# Tuning a minibinder against a cupin domain protein

The binder covers a patch of strands and loops on a cupin domain protein from Euryarchaeota. This surface mixes nonpolar side chains, accessible backbone and several charged residues.

Target sequence: MFFFYDRAEVVEMLPGLTRRTLVSDEKLMICRFDLEKGVEIPGHSHHQDQAGYVVSGRIRLSVDGKNCDLGPGDSYSAPSGAVHSALALERSVVVDTFSPPREDYRNTGD

Starting minibinder, 87 residues: RRPRTVEEAYNDPEFQRRFEARAKYAAGDDLAREVLRAWVLIEFMFGGARFDLRSALNYYTIEELERLARRAPDDAALFREEIAKQR

Predicted complex (target, then binder):
């Protein structure tokens, strides 16, 4: 099955943070997040395994108390239950995968 | 129908219910109200996530934490602990 960027619903999560769910199936989800400079996602956890890939920009990631600044091409992993946070050091685009899917992030009709 | 914008979220009845449960901490303080509204927005839009309160306190400035500590005496030690870490 094929998924097209321009058909994803755009959801403003917070001022300066938008989400697009690109892929949503039974077992896997891919989301694109666009973050303005200075946007912070506070520490949180969920049961989904999460892995992310920085498309552009620069993100300060914390996973279970370990911090790293990631640039384009860099990745991170937040296993189930791991507390993680993010701070956009500049305008950034990140692609995150979730397994199982985040049910609240599905596009209408999925 | 889930909100797709911050404005839609603020007008959602479930958002309002969650915000009103916390509004006592912000009574008469517009800055504190804005801080609490932002916190509720995060919890509301990131549904299905558990936010770690200690990590989430980095979202607030020292001034905002001091206002919350004065308004929420039952939680004041937590807010003041975070202020000490940021200084």

Three stretches of the target form most of the site: Glu9 to Leu17, Glu40 to His46, and the region around Arg102 and Asp104. All structures and outcomes here come from computation, not from experiment. Each step edits the current lead, meaning the best design so far, and is compared with it.

## The N-terminal segment and the central loop

Step 1. As long as R4Y/Y59G is included, the binder is predicted to underperform the starting design. Binder Arg4 forms a salt bridge with target Glu9 and a backbone hydrogen bond with target Glu12, while binder Tyr59 rests on target Pro42. The edits remove a positive charge and a packing ring. The variant has no reliable pose, and the two effects cannot be separated.

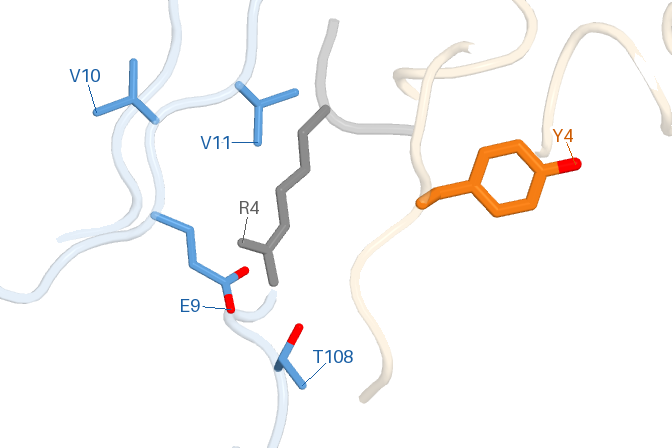
R4Y overlaid on the starting pose near target Glu9 and Val11, with the old side chain gray, the new one orange and target residues blue. These views use one predicted model apiece and draw its polar contacts as dashes; only those that persist from model to model count as bonds in the text.

Step 2. F51L against this target: predicted unfavorable. Binder Phe51, in the central loop between helices 3 and 4, lies against target Pro42 and His44. With leucine, no convincing complex emerges. Both side chains are hydrophobic, so the size or flat face of the ring probably matters.

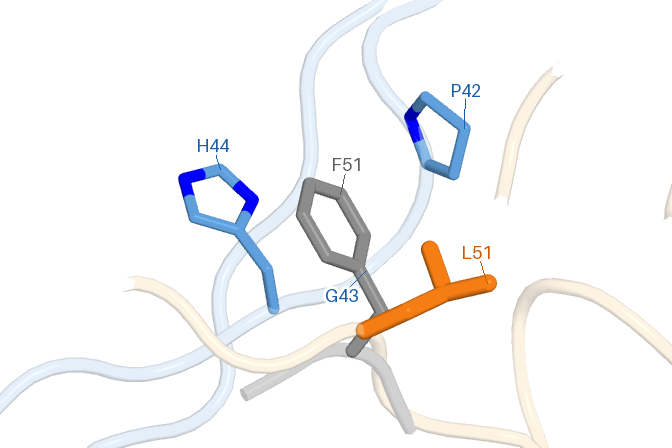
F51L beside target Pro42, Gly43 and His44.

Step 3. Swap in V6R/A49W and predicted binding weakens. Binder Val6, in helix 1, nestles against target Glu12, Leu14 and Pro15, while binder Ala49 only grazes target His44, Ser45, His46 and Arg102. Either bulky replacement could crowd the interface, but the variant's placement is too uncertain to tell.

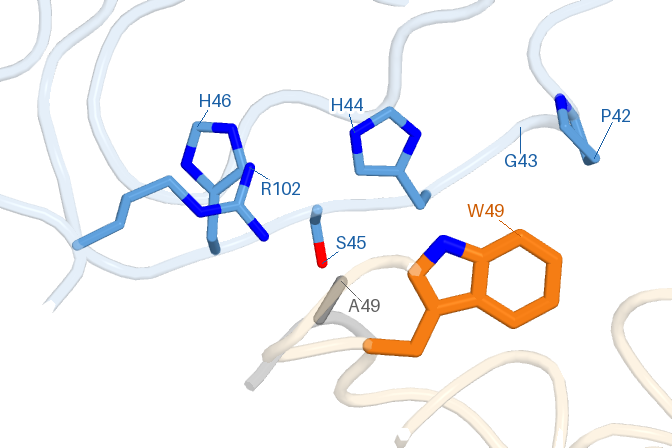
A49W near target His44, Ser45, His46 and Arg102.

Step 4. With R2H included, the binder is expected to track the current lead closely. Binder Arg2, in the N-terminal loop, forms a salt bridge with target Asp104, which histidine merely brushes. Elsewhere, binder Tyr59 gains contact with target Glu40. The salt bridge appears dispensable, but the edit brings no advantage and is not kept.

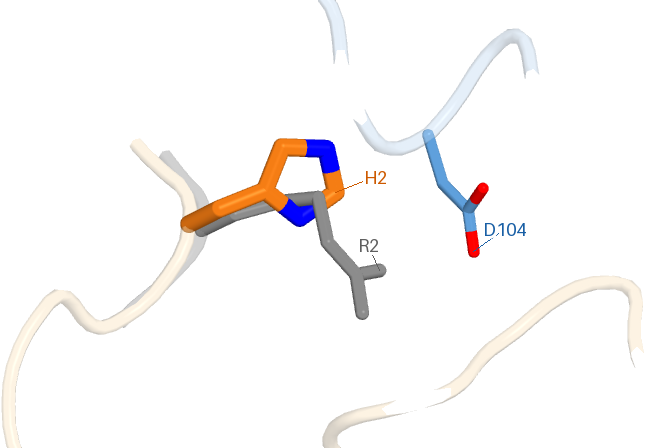
R2H beside target Asp104.

Step 5. The prediction for R4F is unfavorable. Phenylalanine cannot reproduce the salt bridge between binder Arg4 and target Glu9, and no dependable pose results. Because this edit stands alone, it suggests that arginine's charge or reach is useful here.

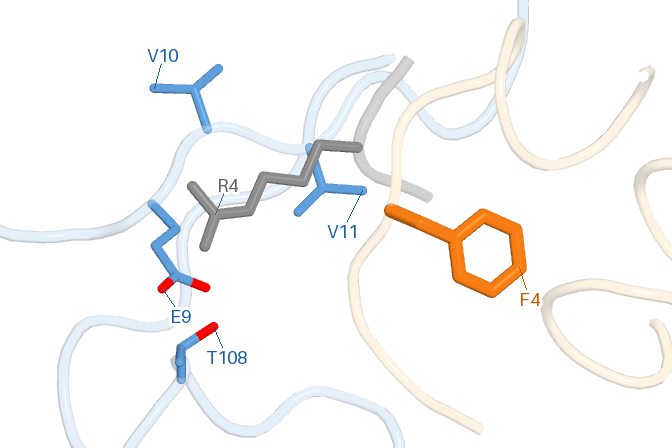
R4F overlaid on the starting pose near target Glu9, Val10, Val11 and Thr108.

Step 6. Swap in G47I/R50N and the result is a weaker predicted binder. Both original loop residues bond through their backbones, binder Gly47 to target Arg102 and binder Arg50 to target Ser45. New side chains could disturb those bonds by reshaping the loop, although without a clear pose this remains a guess.

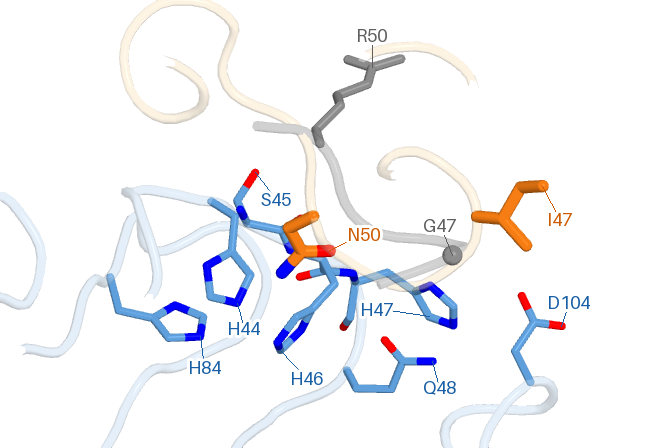
G47I/R50N overlaid on the starting pose near target His44, Ser45, His46 and Asp104.

Step 7. As long as it carries T5R/F51M, the binder is expected to fall behind the current lead. Binder Thr5 hardly reaches target Glu12, whereas Phe51 gives up its ring against target Pro42 and His44. The variant finds no settled position. Losing the ring is a plausible cause, as with F51L, but T5R may contribute.

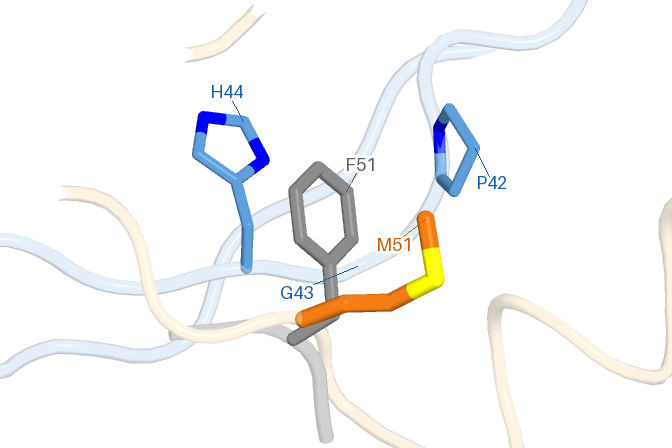
F51M beside target Pro42, Gly43 and His44.

Step 8. A49Q on its own: computed to be unfavorable. Glutamine puts a longer, polar side chain where binder Ala49 skims target His44 through His46, and the complex becomes uncertain. A light contact need not mean there is room to grow. The starting design remains the current lead.

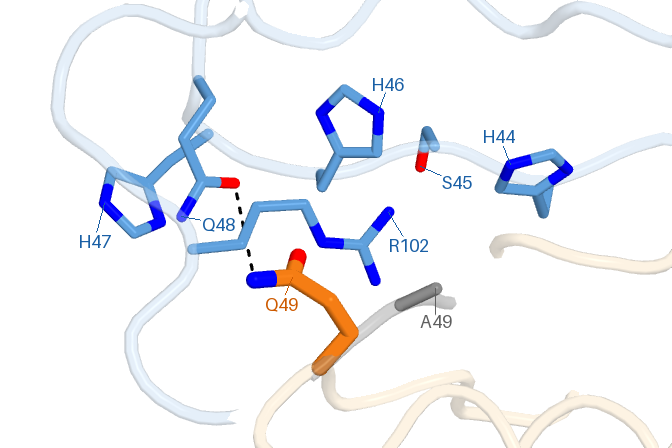
A49Q near target His44, Ser45, His46 and Arg102.

## Helix 3 and the turn beyond it

Step 9. Swap in I42F/G47P and predicted binding becomes far stronger. In helix 3, binder Phe42 covers target Leu14 and Pro42 as isoleucine did, but with a broader side chain. Binder Pro47 keeps the backbone hydrogen bond to target Arg102 and adds packing against target Asp104.

Nearby, binder Ser55 trades packing on target Gly43 for a hydrogen bond to its backbone, and binder Tyr59 gains a hydrogen bond to target Glu40. Binder Arg2 loses its salt bridge, and binder Phe46 leaves target Leu17. The ring may fill space better and proline may stiffen the loop, but neither edit can be credited alone. Both are carried forward in the current lead.

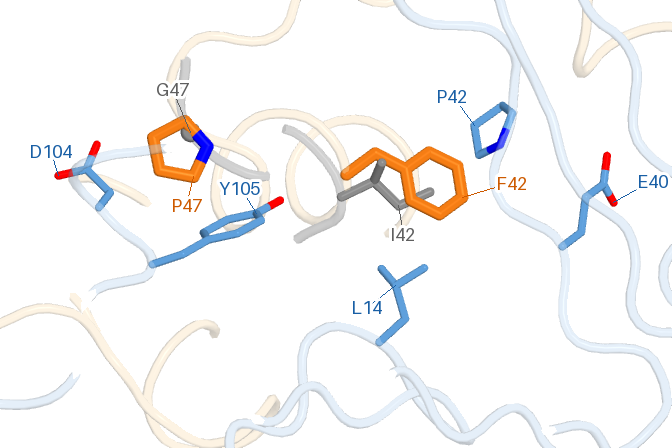
I42F/G47P with target Leu14, Glu40, Pro42, Asp104 and Tyr105.

## The loops facing the target's Glu9 and His44

Step 10. With R4H/F51G included, the binder is predicted to fall far below the current lead. Binder Arg4 now hydrogen-bonds to target Thr108 as well as pairing with target Glu9. Histidine is shorter and mostly neutral, while glycine leaves no side chain for target Pro42 and His44. No reliable pose remains, in line with earlier edits at both positions.

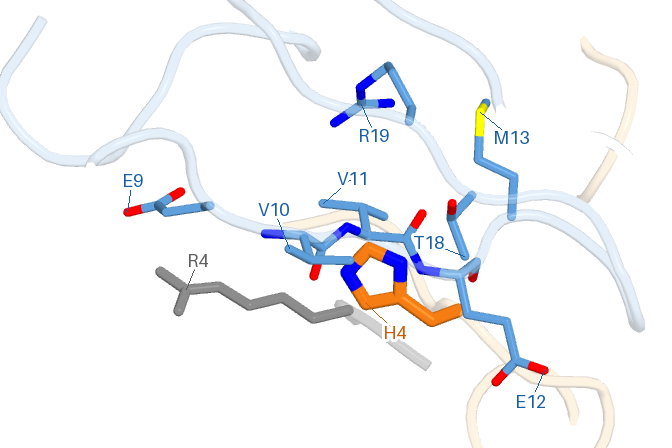
R4H overlaid on the current lead's pose near target Glu9, Val11 and Glu12.

Step 11. R4V/A49Y against this target: strongly unfavorable in prediction. Valine offers no charge to target Glu9, and tyrosine adds a large ring where binder Ala49 now sits against target His44. Either could explain why the variant cannot be placed with confidence.

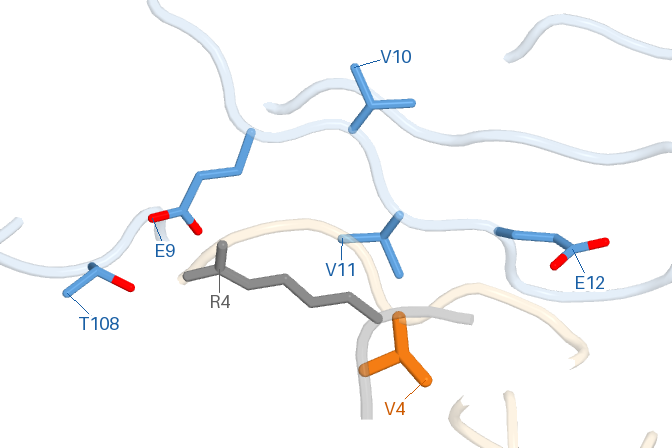
R4V overlaid on the current lead's pose near target Glu9, Glu12 and Thr108.

Step 12. Swap in A49E and modelled binding ends up far weaker. Glutamate keeps alanine's contact with target His44, reaches target His46 and forms a salt bridge with target Arg102. However, binder Pro47 loses its backbone hydrogen bond to that same arginine. The new pairing may not repay the lost bond and the cost of stripping water from a carboxylate.

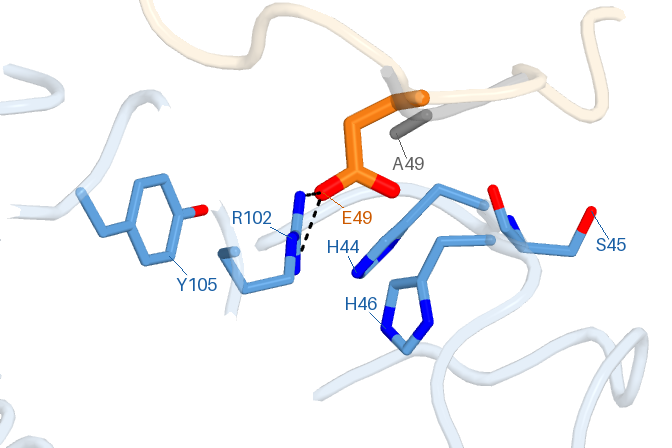
A49E among target His44, His46, Arg102 and Tyr105.

## Around the target's Met13 and Leu14

Step 13. As long as M45W/R50H is present, the binder is expected to trail the current lead by a wide margin. In helix 3, binder Trp45 retains methionine's contact with target Met13, hydrogen-bonds to its backbone and reaches target Val11. Binder His50, though, loses arginine's backbone bond to target Ser45 and only skims target Gly43.

Binder Phe46 picks up target Pro42 and His44, but binder Pro47 lets go of target Arg102 and Asp104, and binder Asp52 loses its backbone bond to target Gly43. The loop's losses seem to outweigh the gains, whichever edit causes them.

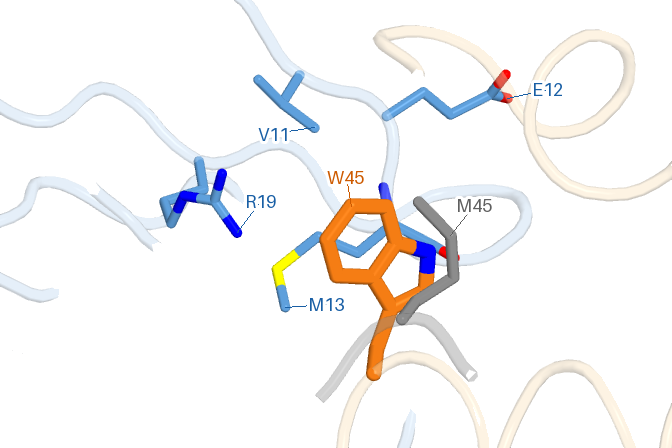
M45W beside target Val11, Glu12, Met13 and Arg19.

Step 14. The computed verdict on F46V is strongly unfavorable. Binder Phe46, just past helix 3, spans target Met13, Leu14 and Ile41, linking two stretches of the site. Valine is probably too short to bridge them, and the variant has no well-defined pose.

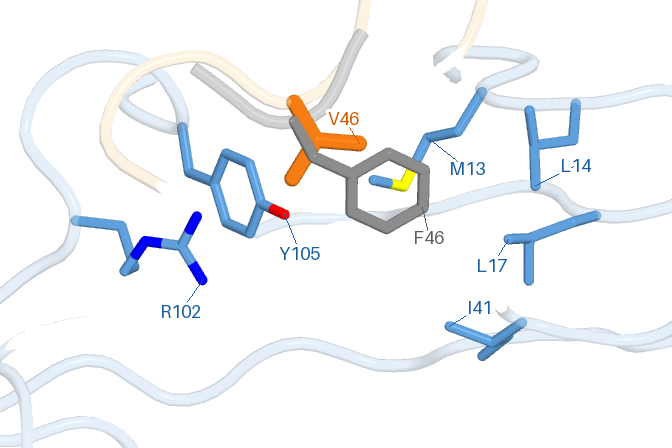
F46V among target Met13, Leu14, Leu17 and Ile41.

Step 15. Swap in V6A and predicted binding drops sharply. Binder Ala6 keeps the backbone hydrogen bond to target Glu12 and still touches target Pro15, but valine's packing against target Glu12 and Leu14 is gone. Binder Tyr59 also loses its hydrogen bond to target Glu40. Valine's branches appear to supply a close fit that alanine cannot.

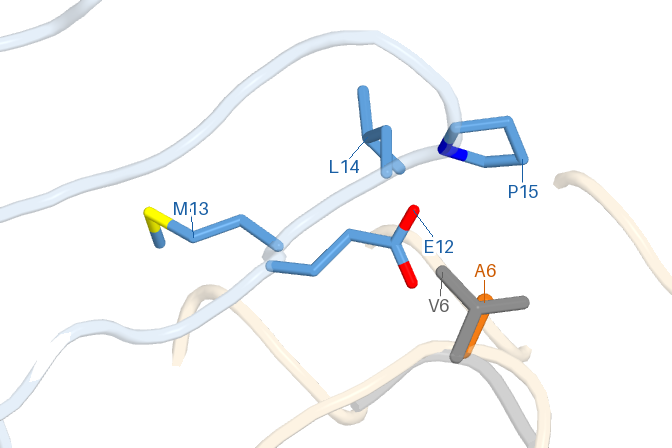
V6A beside target Glu12, Leu14 and Pro15.

## Beside the target's Glu40

Step 16. With Y59K included, the binder is predicted to outbind the current lead. Binder Tyr59, in the loop after helix 4, touches and hydrogen-bonds to target Glu40. Lysine replaces these contacts with a salt bridge, and binder Asp52 gains packing against target Gly43 and Val83. A flexible positive side chain probably suits this acidic partner better. Y59K joins I42F/G47P in the current lead.

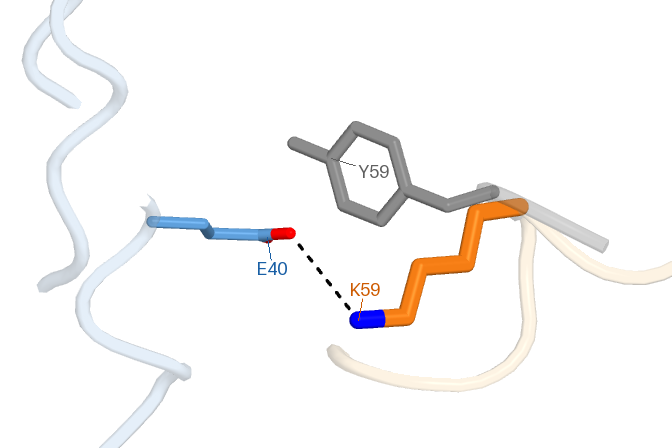
Y59K beside target Glu40.

## Contacts with the target's Leu14 and His44

Step 17. L41D against this target: predicted to be strongly unfavorable. Binder Leu41, in helix 3, leans on target Leu14, whereas aspartate makes no lasting contact. Binder Ser55 also loses its bond to target Gly43. New contacts from binder Phe46 to target Leu17 and binder Ala49 to target His46 do not compensate. A short, charged side chain likely fits poorly on this nonpolar patch.

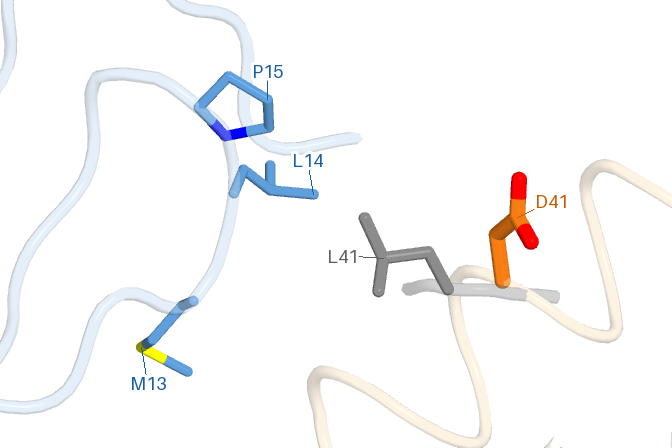
L41D near target Met13, Leu14 and Pro15.

Step 18. Swap in T5K/A49Q and expected binding is far weaker. Binder Lys5, like threonine, scarcely meets target Glu12. Binder Gln49 adds a hydrogen bond to target His44 and contacts with target His46 and Arg102. Yet binder Pro47 loses its bond to that arginine, and binder Phe46 loses target Ile41. The resemblance to A49E and the earlier A49Q result point toward glutamine, though T5K is not tested alone.

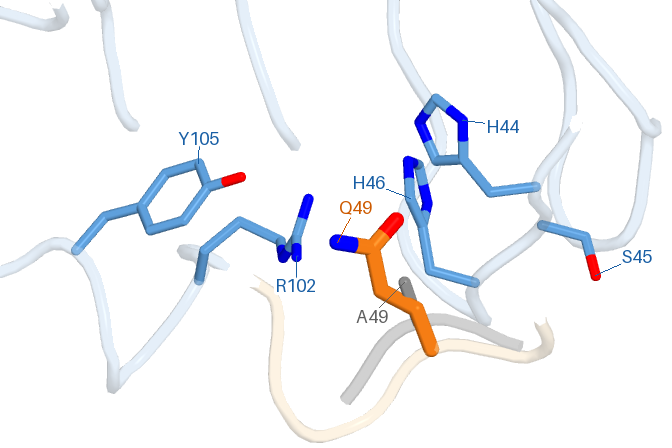
A49Q among target His44, His46, Arg102 and Tyr105.

## What this surface wants from a binder

The best design overall carries I42F/G47P/Y59K. It has a confidently modelled interface and is predicted to bind far better than the start.

Final sequence: RRPRTVEEAYNDPEFQRRFEARAKYAAGDDLAREVLRAWVLFEFMFPGARFDLRSALNKYTIEELERLARRAPDDAALFREEIAKQR

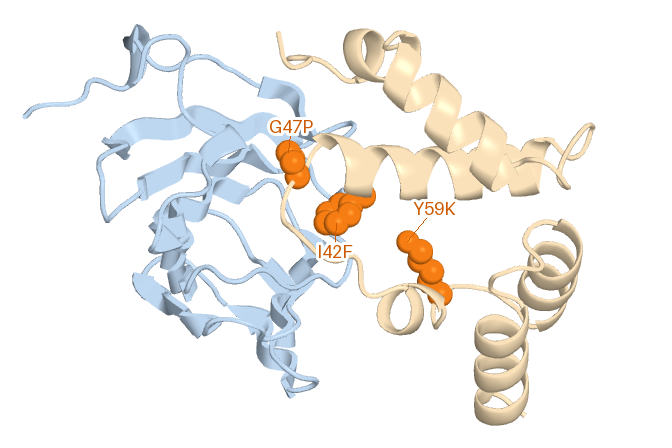
The final complex, with the target pale blue, the binder pale orange and the side chains of I42F/G47P/Y59K as orange spheres.

The predictions favor generous hydrophobic cover over target Met13, Leu14, Ile41 and Pro42. On the binder, that means valine at 6, leucine at 41, and aromatic rings at 46 and 51, with Phe42 and Pro47 favored as a pair. They also favor positive side chains facing the target's Glu9 and Glu40, supplied by binder Arg4 and Lys59. The charge at binder position 2 appears to matter little.

In the central loop, the predictions favor keeping the backbone hydrogen bonds from binder positions 47, 50 and 52 to target Arg102, Ser45 and Gly43, along with a small alanine at binder position 49. They argue against enlarging that alanine, replacing binder Arg4, and shrinking or charging the hydrophobic anchors. Variants that add side-chain contacts while giving up the loop's backbone bonds are predicted to bind much more weakly.